# Shaping a nanobody against a bacterial thymidylate kinase

The target is thymidylate kinase from a Planctomycetota bacterium, possibly just one domain of the protein: MAQFIVIEGIDGAGTSTQARRLAEALRDAGREVRETFEPTDGPVGLLIRSMLRKTEPPLPDPKAAKRLFARLFAADRHHHLHKPDDGVLSCLAANRDVVAARYVLSSLAYEGDDAIEQAFVLAQNAEFPTPDLTVYLDCPVSLALDRIRARGQTVELFENEAKLARVRAGYERALSGYPGVVLRLDAARAPEELTQDILSQIAR

The starting binder is a nanobody (VHH) of 115 residues: QVQLQESGGGLVQAGGSLRLSCAASGSISGITIYTWYRQAPGKQREWVATMNSDGETQYASSVEGRFTLSRDNAKNTVYLQMNSLKPEDTAVYYCNLITWRGSYWGQGTQVTVSS

Predicted starting complex, target first:
């Protein structure tokens, strides 16, 4: 039976790396697999990326901008799920596993700063299916920063540190009592060890 | 399936107090965000106050300083303590609960504040 598997974590935790490694390992085991990510490379995902890179300016009011992002991520997710042929639901119906870097937990962690915003994000995402497995890559902020710097990103360090810490706390809040199956892994471990633990969880 | 039951409404003189309860039954886990709304006759529903699982609260400016949210996680119940009540607080008060699985509403409880 095809599985929907999501990899979550703060920026720098290795979500893209583990999604790619897991997809290759599943293919090596004879499975058909769709590796994907959010925000997607579709039209809504490209708009989100342009705003994150500041080539399309977001709204100047920070609260309005956060609401816009919450709506855009949900719209991108809706399209990602329902797109014909290579959308998540089409792949699962065709007995192809789906491995996605980021999903609903990212929206709550990044956009749910307070009770009102958490309620808004949950409402925007209420109809979306729960993955068969969510892998949470638990990454200390200092390690995430080191990994981001190694990629050559030059960003205001203290703003990035505070933002990563806030998002990490947001993940802990979102995971508390989350009804889906969660595998929490220490992101400091070797990437191949993390992949093997995920494979072991899937085999269970 | 989650069901909500509001209680604690009634008739009170201006300046008085009431405590509303919203008790949730059924399977509840994870994120639980309780919101009170109110609706006076002929008016649109108005947001009153919101509390998340961590106990963070936000209040409408019209009630801030007079209303206080609290919760008892063991009983899956949230309370709205309403002090210094005014005739304009007269409304049906509705409890909303948002979880990972959806949004749930109670039937409402009437609060009437006489002058």
């Amino acid at each position: 039976m095809a599985q929907f598997i999501v990899i979550e974590g703060i920026d720098g935790a290795g979500t893209s790396t583990q999604a790619r490694r897991l997809a290759e390992a599943l293919r090596d085991a004879g499975r058909e697999v769709r590796e994907t990510f959010e925000p997607t490379d579709g039209p809504v995902g490209l708009l989100i990326r342009s705003m994150l890179r500041k080539t399309e300016p977001p709204l100047p009011d920070p609260k309005a901008a956060k609401r816009l992002f919450a709506r855009l991520f949900a719209a991108d997710r809706h399209h990602h799920l329902h797109k014909p042929d290579d959308g998540v639901l089409s792949c699962l119906a065709a007995n192809r596993d789906v491995v996605a870097a980021r999903y609903v937990l990212s929206s709550l962690a990044y956009e749910g700063d307070d009770a009102i915003e958490q309620a808004f994000v949950l409402a925007q995402n209420a109809e979306f299916p729960t993955p068969d497995l969510t892998v949470y890559l638990d990454c200390p902020v200092s390690l995430a920063l080191d990994r981001i710097r190694a990629r050559g990103q030059t960003v205001e360090l203290f703003e990035n540190e505070a933002k990563l810490a806030r998002v990490r706390a947001g993940y802990e809040r979102a995971l508390s009592g989350y009804p889906g199956v969660v595998l929490r892994l220490d992101a400091a471990r070797a990437p191949e060890e993390l992949t093997q633990d995920i494979l072991s969880q899937i085999a269970r | 399936q989650v069901q909500l039951q509001e209680s604690g409404g009634g008739l009170v003189q201006a300046g008085g107090s009431l405590r509303l309860s919203c008790a949730a039954s059924g399977s509840i886990s994870g994120i639980t965000i309780y919101t009170w709304y109110r609706q006076a006759p002929g008016k649109q529903r108005e947001w009153v106050a919101t509390m998340n699982s961590d106990g963070e609260t936000q209040y409408a400016s019209s009630v801030e300083g007079r209303f206080t949210l609290s919760r008892d996680n063991a009983k899956n119940t949230v309370y709205l303590q309403m002090n210094s009540l005014k005739p304009e607080d007269t409304a049906v008060y509705y409890c909303n609960l948002i979880t990972w699985r959806g949004s749930y509403w109670g039937q409402g409880t009437q609060v009437t504040v006489s002058s």

Residues are numbered sequentially along each chain, not by an antibody scheme. Every structure here, and every reported effect on binding, comes from computation rather than experiment.

The site combines a helical surface, including the target's Ala115, Ile116, Gln118, Ala119 and Leu122, with a stretch running from Arg173 to Pro179. In the starting model, the binder's CDR3 places Trp100 among the target's Val104, Leu105, Leu108, Leu122, Ala174, Tyr178 and Pro179. CDR2 and the framework residue Trp47 cover the area around the target's Ala115 and Ile116, while Ile31 and Ile33 of CDR1 add hydrophobic contacts.

Each trial mutates the binder and compares it with the parent, meaning the best design so far.

## The flanks of CDR1 and CDR3

Problem: Does the variant with Thr32 to Gly and Arg101 to Thr show enhanced predicted affinity over the parent?

Solution: Yes, enhanced, and it becomes the parent. Neither position, in CDR1 or CDR3, has a lasting contact with the target before or after. However, the binder's Ile31 gains a backbone-to-backbone hydrogen bond with the target's Ser176. Glycine allows backbone angles that threonine disfavors, so it may let its neighbor settle differently. Because the mutations come together, neither can take the credit.

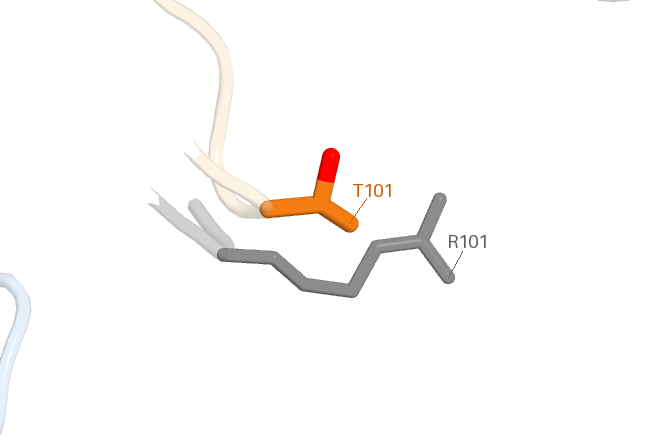
Arg101 to Thr, with no target residue near enough to draw; close-ups show the old side chain in gray, the new one in orange and target residues in blue. Here and below, any dashes link polar atoms that lie close in one sampled model; the text follows the consensus of the predictions, so the two can differ.

## CDR2 and its approach to Arg173

Problem: What do Thr50 to Asp and Ser53 to Thr do to the binder's predicted affinity for the target?

Solution: They lower it sharply, and the parent stays. The binder's Thr50 rests against the target's Ala115 and Ile116, while Ser53 only grazes the target's Arg173. The variant cannot be placed reliably, so its contacts are unknown. A charged aspartate is plausibly a poor match for that nonpolar patch, but the added methyl group at position 53 could also contribute.

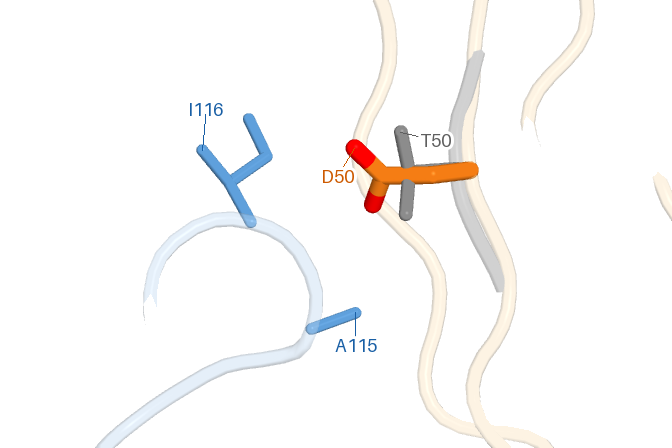
Thr50 to Asp beside the target's Ala115 and Ile116, with the variant laid onto the earlier design's pose.

Problem: Is Asp54 to Leu harmful or helpful?

Solution: Helpful, by the prediction, and the mutation is carried forward. The binder's Asp54 forms a salt bridge with the target's Arg173, whereas leucine packs against both Arg173 and Ser176. Arginine has a hydrocarbon stem beneath its charged tip, and covering it may be worth more than an ion pair that competes with water.

Other contacts shift too. The binder's Ile31 leaves the target's Leu108 and Leu122, trades its backbone hydrogen bond with Ser176 for one with Gly177, and lies against that glycine. The binder's Ile98 also reaches the target's Ala123, so the gain may reflect this wider resettling.

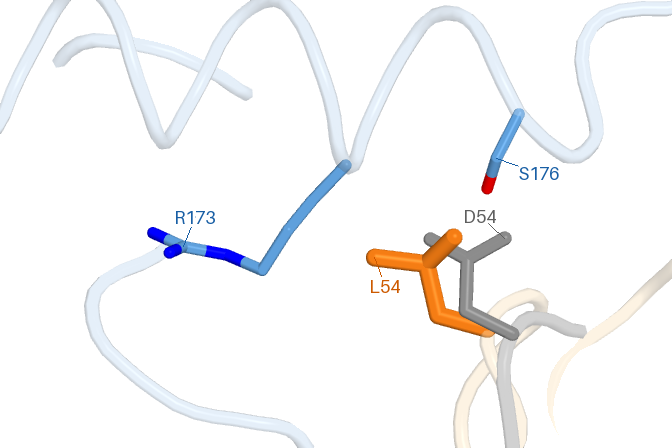
Asp54 to Leu with the target's Arg173 and Ser176, the old binder laid onto the new pose.

Problem: Does the variant with Ser29 to Gly and Glu56 to Leu show enhanced modelled affinity over the parent?

Solution: No, greatly diminished, and it is set aside. In the parent, Ser29 of CDR1 brushes the target's Pro179, and Glu56 of CDR2 has only glancing contact with the target's Ala115 and Arg173. The variant yields no dependable binding arrangement. Such light contacts do not explain so large a loss, and the paired mutations leave its source open.

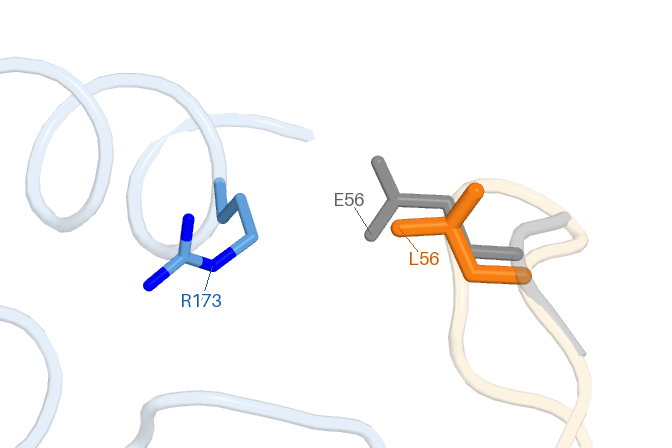
Glu56 to Leu near the target's Arg173.

Problem: What does Glu56 to Pro do to the binder's expected affinity?

Solution: It lowers it steeply, so Glu56 stays. Again the model finds no trustworthy placement, this time with only position 56 changed. Both leucine and proline remove a negative charge near the target's Arg173, which suggests that the glutamate may offer a useful attraction even without close contact. Proline could additionally distort CDR2 by restricting its backbone.

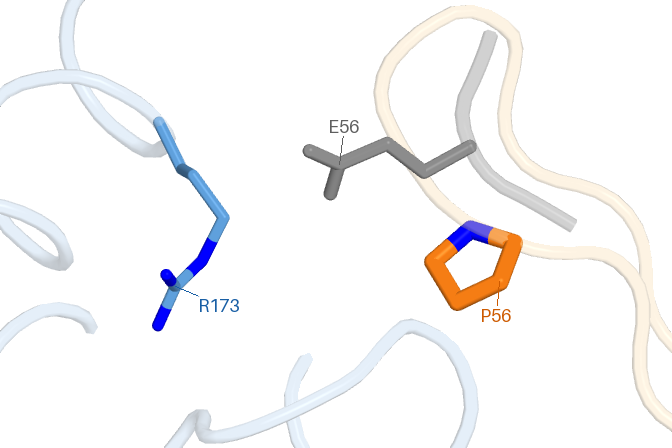
Glu56 to Pro near the target's Arg173.

## The rim around Ser176 and Gly177

Problem: Is Gly30 to Asp harmful or helpful?

Solution: Harmful, as modelled, and it is not kept. Gly30 of CDR1 lightly touches the target's Gly177 and Pro179. Aspartate packs against Pro179, but the binder's Ile31 loses both its backbone hydrogen bond and its packing with Gly177. A side chain here seems to prevent the two backbones from meeting, a cost the new contact does not repay.

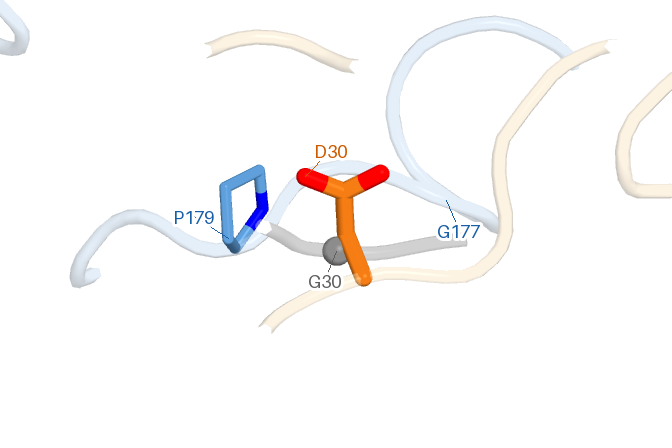
Gly30 to Asp with the target's Gly177 and Pro179.

Problem: Does the Ser53 to Gly variant show enhanced predicted affinity over the parent?

Solution: No, comparable, and the parent is unchanged. The binder's Ser53 by now makes a hydrogen bond with the target's Ser176. Glycine gives that up and has no stable contact, while the binder's Ile33 picks up the target's Leu122. Either the hydrogen bond contributes little, or the extra packing offsets its loss.

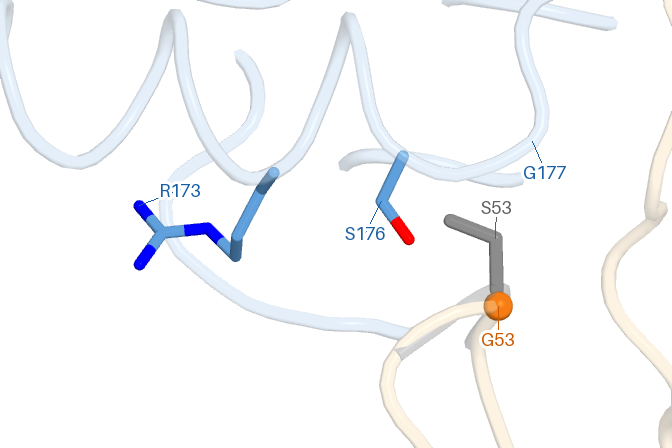
Ser53 to Gly with the target's Arg173, Ser176 and Gly177.

Problem: What do Ile31 to Leu and Ile33 to Leu do to the binder's computed affinity?

Solution: They lower it greatly, and both isoleucines remain. The binder's Ile31 packs and hydrogen-bonds with the target's Gly177, and Ile33 sits on the target's Gln118 and Ala119. With the leucines, no convincing complex emerges. Leucine matches isoleucine in size and is similarly hydrophobic, but it branches farther from the backbone. Shape therefore probably matters at one or both positions.

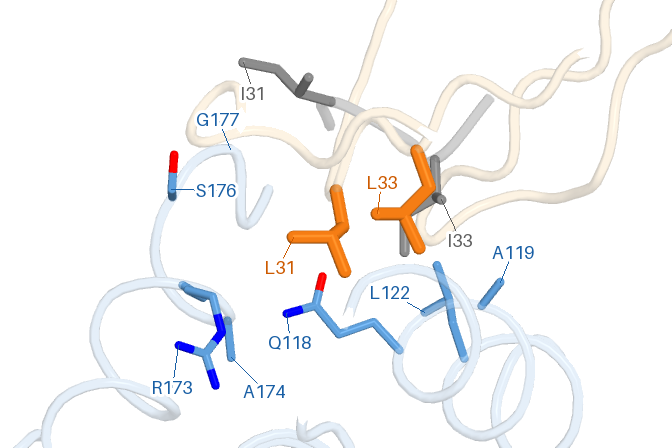
Ile31 to Leu and Ile33 to Leu, with target residues including Gln118, Ala119, Leu122 and Gly177.

## The periphery of the binding face

Problem: Is Thr57 to Ala harmful or helpful?

Solution: Helpful, according to the prediction, and this variant becomes the parent. Neither residue makes a persistent contact with the target, so the contacts do not explain the gain. One possibility is an effect on the adjacent Gln58 of CDR2, which hydrogen-bonds to the target's Asp114 and to the backbone of Ala115 and Ile116.

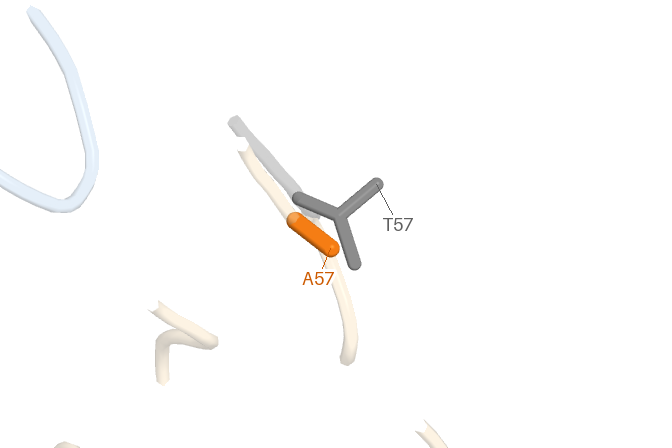
Thr57 to Ala, with no target residue close enough to draw.

Problem: Does the variant with Gly55 to Glu and Ser103 to Gly show enhanced expected affinity over the parent?

Solution: No, comparable, so neither mutation is adopted. These positions, in CDR2 and CDR3, have no sustained contact with the target in either design. The added charge and flexibility presumably fall where the target takes little notice, although opposing effects could cancel.

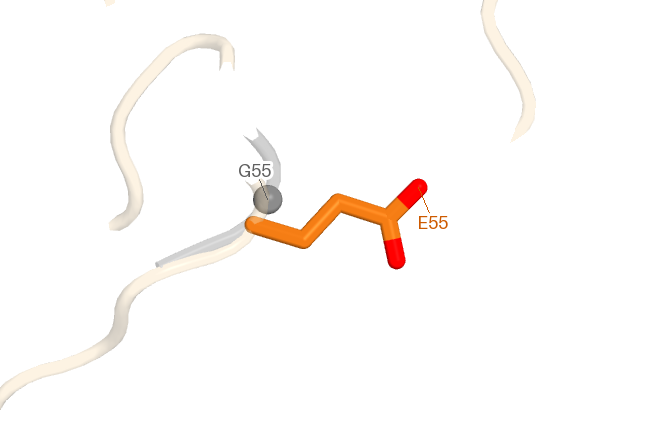
Gly55 to Glu, with no target residue within drawing range.

Problem: What does Tyr34 to Phe do to the binder's predicted affinity?

Solution: Nothing meaningful; it holds steady, and the parent keeps its tyrosine. The mutation removes a hydroxyl group from CDR1 and preserves the aromatic ring. Neither side chain engages the target consistently, so the hydroxyl appears to have little role in the interface.

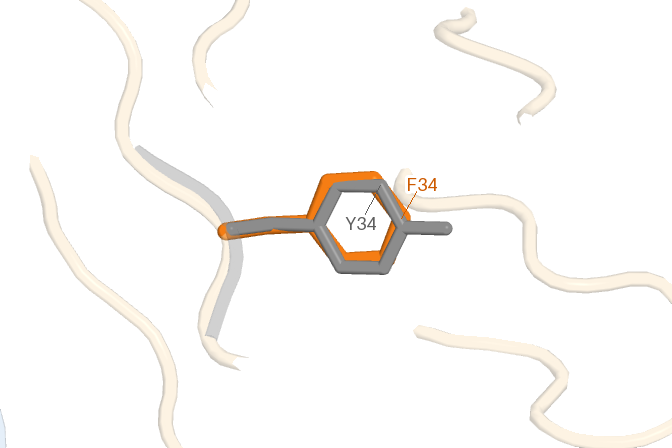
Tyr34 to Phe, with no target residue nearby to show.

## The loops facing Ser176 to Pro179

Problem: Is Ser53 to Arg harmful or helpful?

Solution: Very harmful, by the prediction, and it is dropped. In the parent, Ser53 hydrogen-bonds to the target's Ser176, including its backbone. The arginine variant has no reliably modelled position on the target. Since glycine is tolerated, the lost hydrogen bonding is unlikely to be the whole cause. More likely the space suits only a small residue, and a positive charge near the target's Arg173 may add repulsion. Crowding would also fit the earlier threonine variant, though that carries a second mutation.

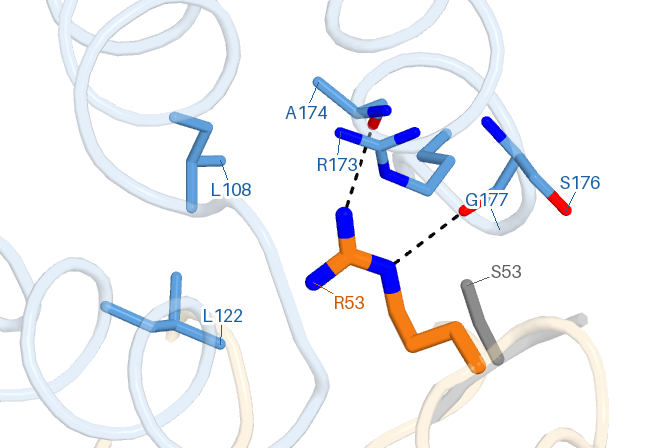
Ser53 to Arg, with target residues including Arg173, Ala174, Ser176 and Gly177.

Problem: Does the variant with Gly30 to Leu and Thr99 to Trp show enhanced computed affinity over the parent?

Solution: No, much diminished, and the parent stands. Leu30 makes no regular contact where glycine skims the target's Gly177 and Pro179. In CDR3, Thr99 only just reaches the target's Leu122 and Ala126, while tryptophan lies against Pro179 instead. The backbone hydrogen bond between the binder's Ile31 and the target's Gly177 disappears, as it does with Asp30. That points toward position 30, but the bulky tryptophan may share the blame.

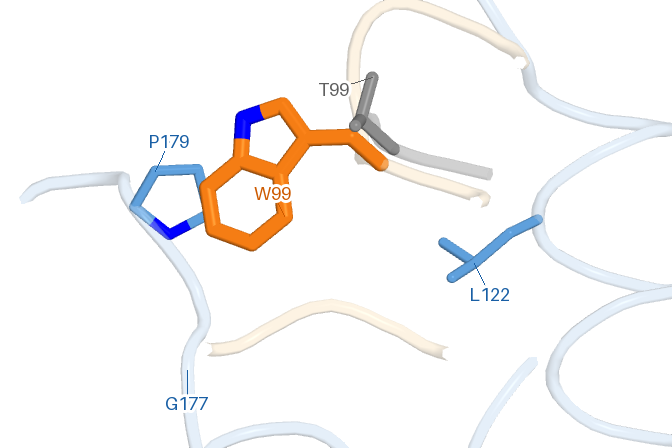
Thr99 to Trp with the target's Leu122, Gly177 and Pro179.

Problem: What does Gly30 to Ser do to the binder's modelled affinity?

Solution: It lowers it, so glycine is retained. Serine turns a faint touch into packing against the target's Pro179, yet the binder's Ile31 again loses its hydrogen bond and packing with the target's Gly177. A small, neutral side chain thus behaves like the charged aspartate. This suggests that the loop needs glycine's compactness or its backbone freedom.

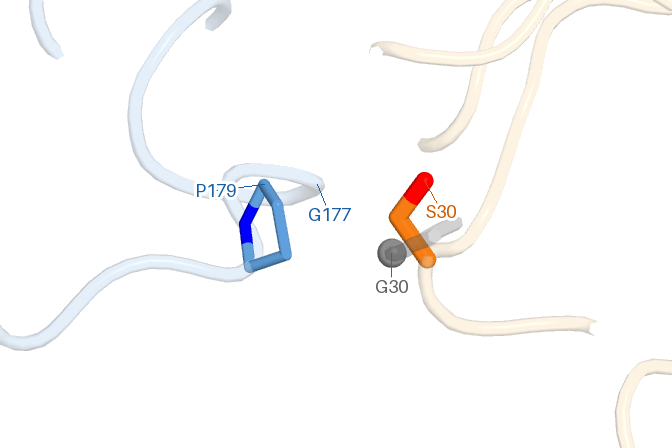
Gly30 to Ser with the target's Gly177 and Pro179.

Problem: Is Ile33 to Pro harmful or helpful?

Solution: Harmful, as computed, and it is not carried forward. Proline still contacts the target's Gln118 and Ala119, just as isoleucine does. The visible loss is at the binder's Ile31, which no longer bonds to or packs against the target's Gly177. Position 33 may help set the path of CDR1, so that a differently shaped residue keeps its local contacts while displacing another part of the loop.

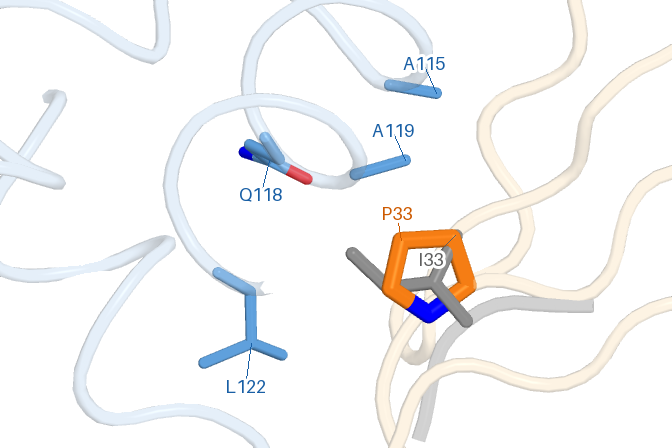
Ile33 to Pro with the target's Ala115, Gln118, Ala119 and Leu122.

## The interface as a whole

The best design carries Thr32 to Gly, Asp54 to Leu, Thr57 to Ala and Arg101 to Thr. Its interface is modelled with confidence, and it is predicted to bind far better than the starting design.

Its sequence is: QVQLQESGGGLVQAGGSLRLSCAASGSISGIGIYTWYRQAPGKQREWVATMNSLGEAQYASSVEGRFTLSRDNAKNTVYLQMNSLKPEDTAVYYCNLITWTGSYWGQGTQVTVSS

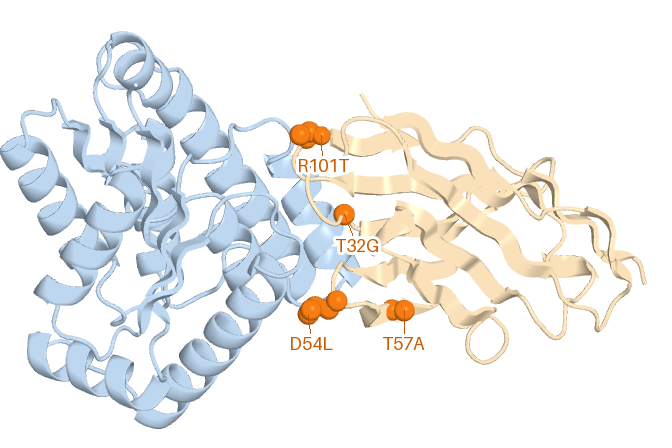
The whole final complex, with the target in pale blue, the binder in pale orange and side chains that differ from the start as orange spheres.

The predictions favor a largely hydrophobic interface edged with hydrogen bonds. The binder's Trp100 supplies a large aromatic group against the target's Val104, Leu105, Leu108, Leu122, Tyr178 and Pro179, and its backbone now bonds to that of Glu127. The binder's Ile98 covers the target's Ala119, Leu122 and Ala123, and Trp47 covers Ile116. The binder's polar Asn52 and Gln58 hydrogen-bond to the target's Gln118 and Asp114, respectively. None of these binder positions is mutated, so their roles rest on modelled contacts alone.

In CDR1, the predictions favor glycine at 30 and isoleucines at 31 and 33, preserving the backbone hydrogen bond to the target's Gly177. In CDR2, they favor a small serine or glycine at 53, leucine over aspartate at 54, glutamate at 56 and alanine over threonine at 57. Gly32 and Thr101 are supported only as a pair.

They argue against a side chain at 30, proline at 33 or 56, and arginine at 53. Aspartate at 50, where threonine meets a nonpolar patch, and tryptophan at 99 are also suspect, though neither is tried alone. Above all, they disfavor gaining a contact with the target's Pro179 at the expense of the backbone bond to Gly177.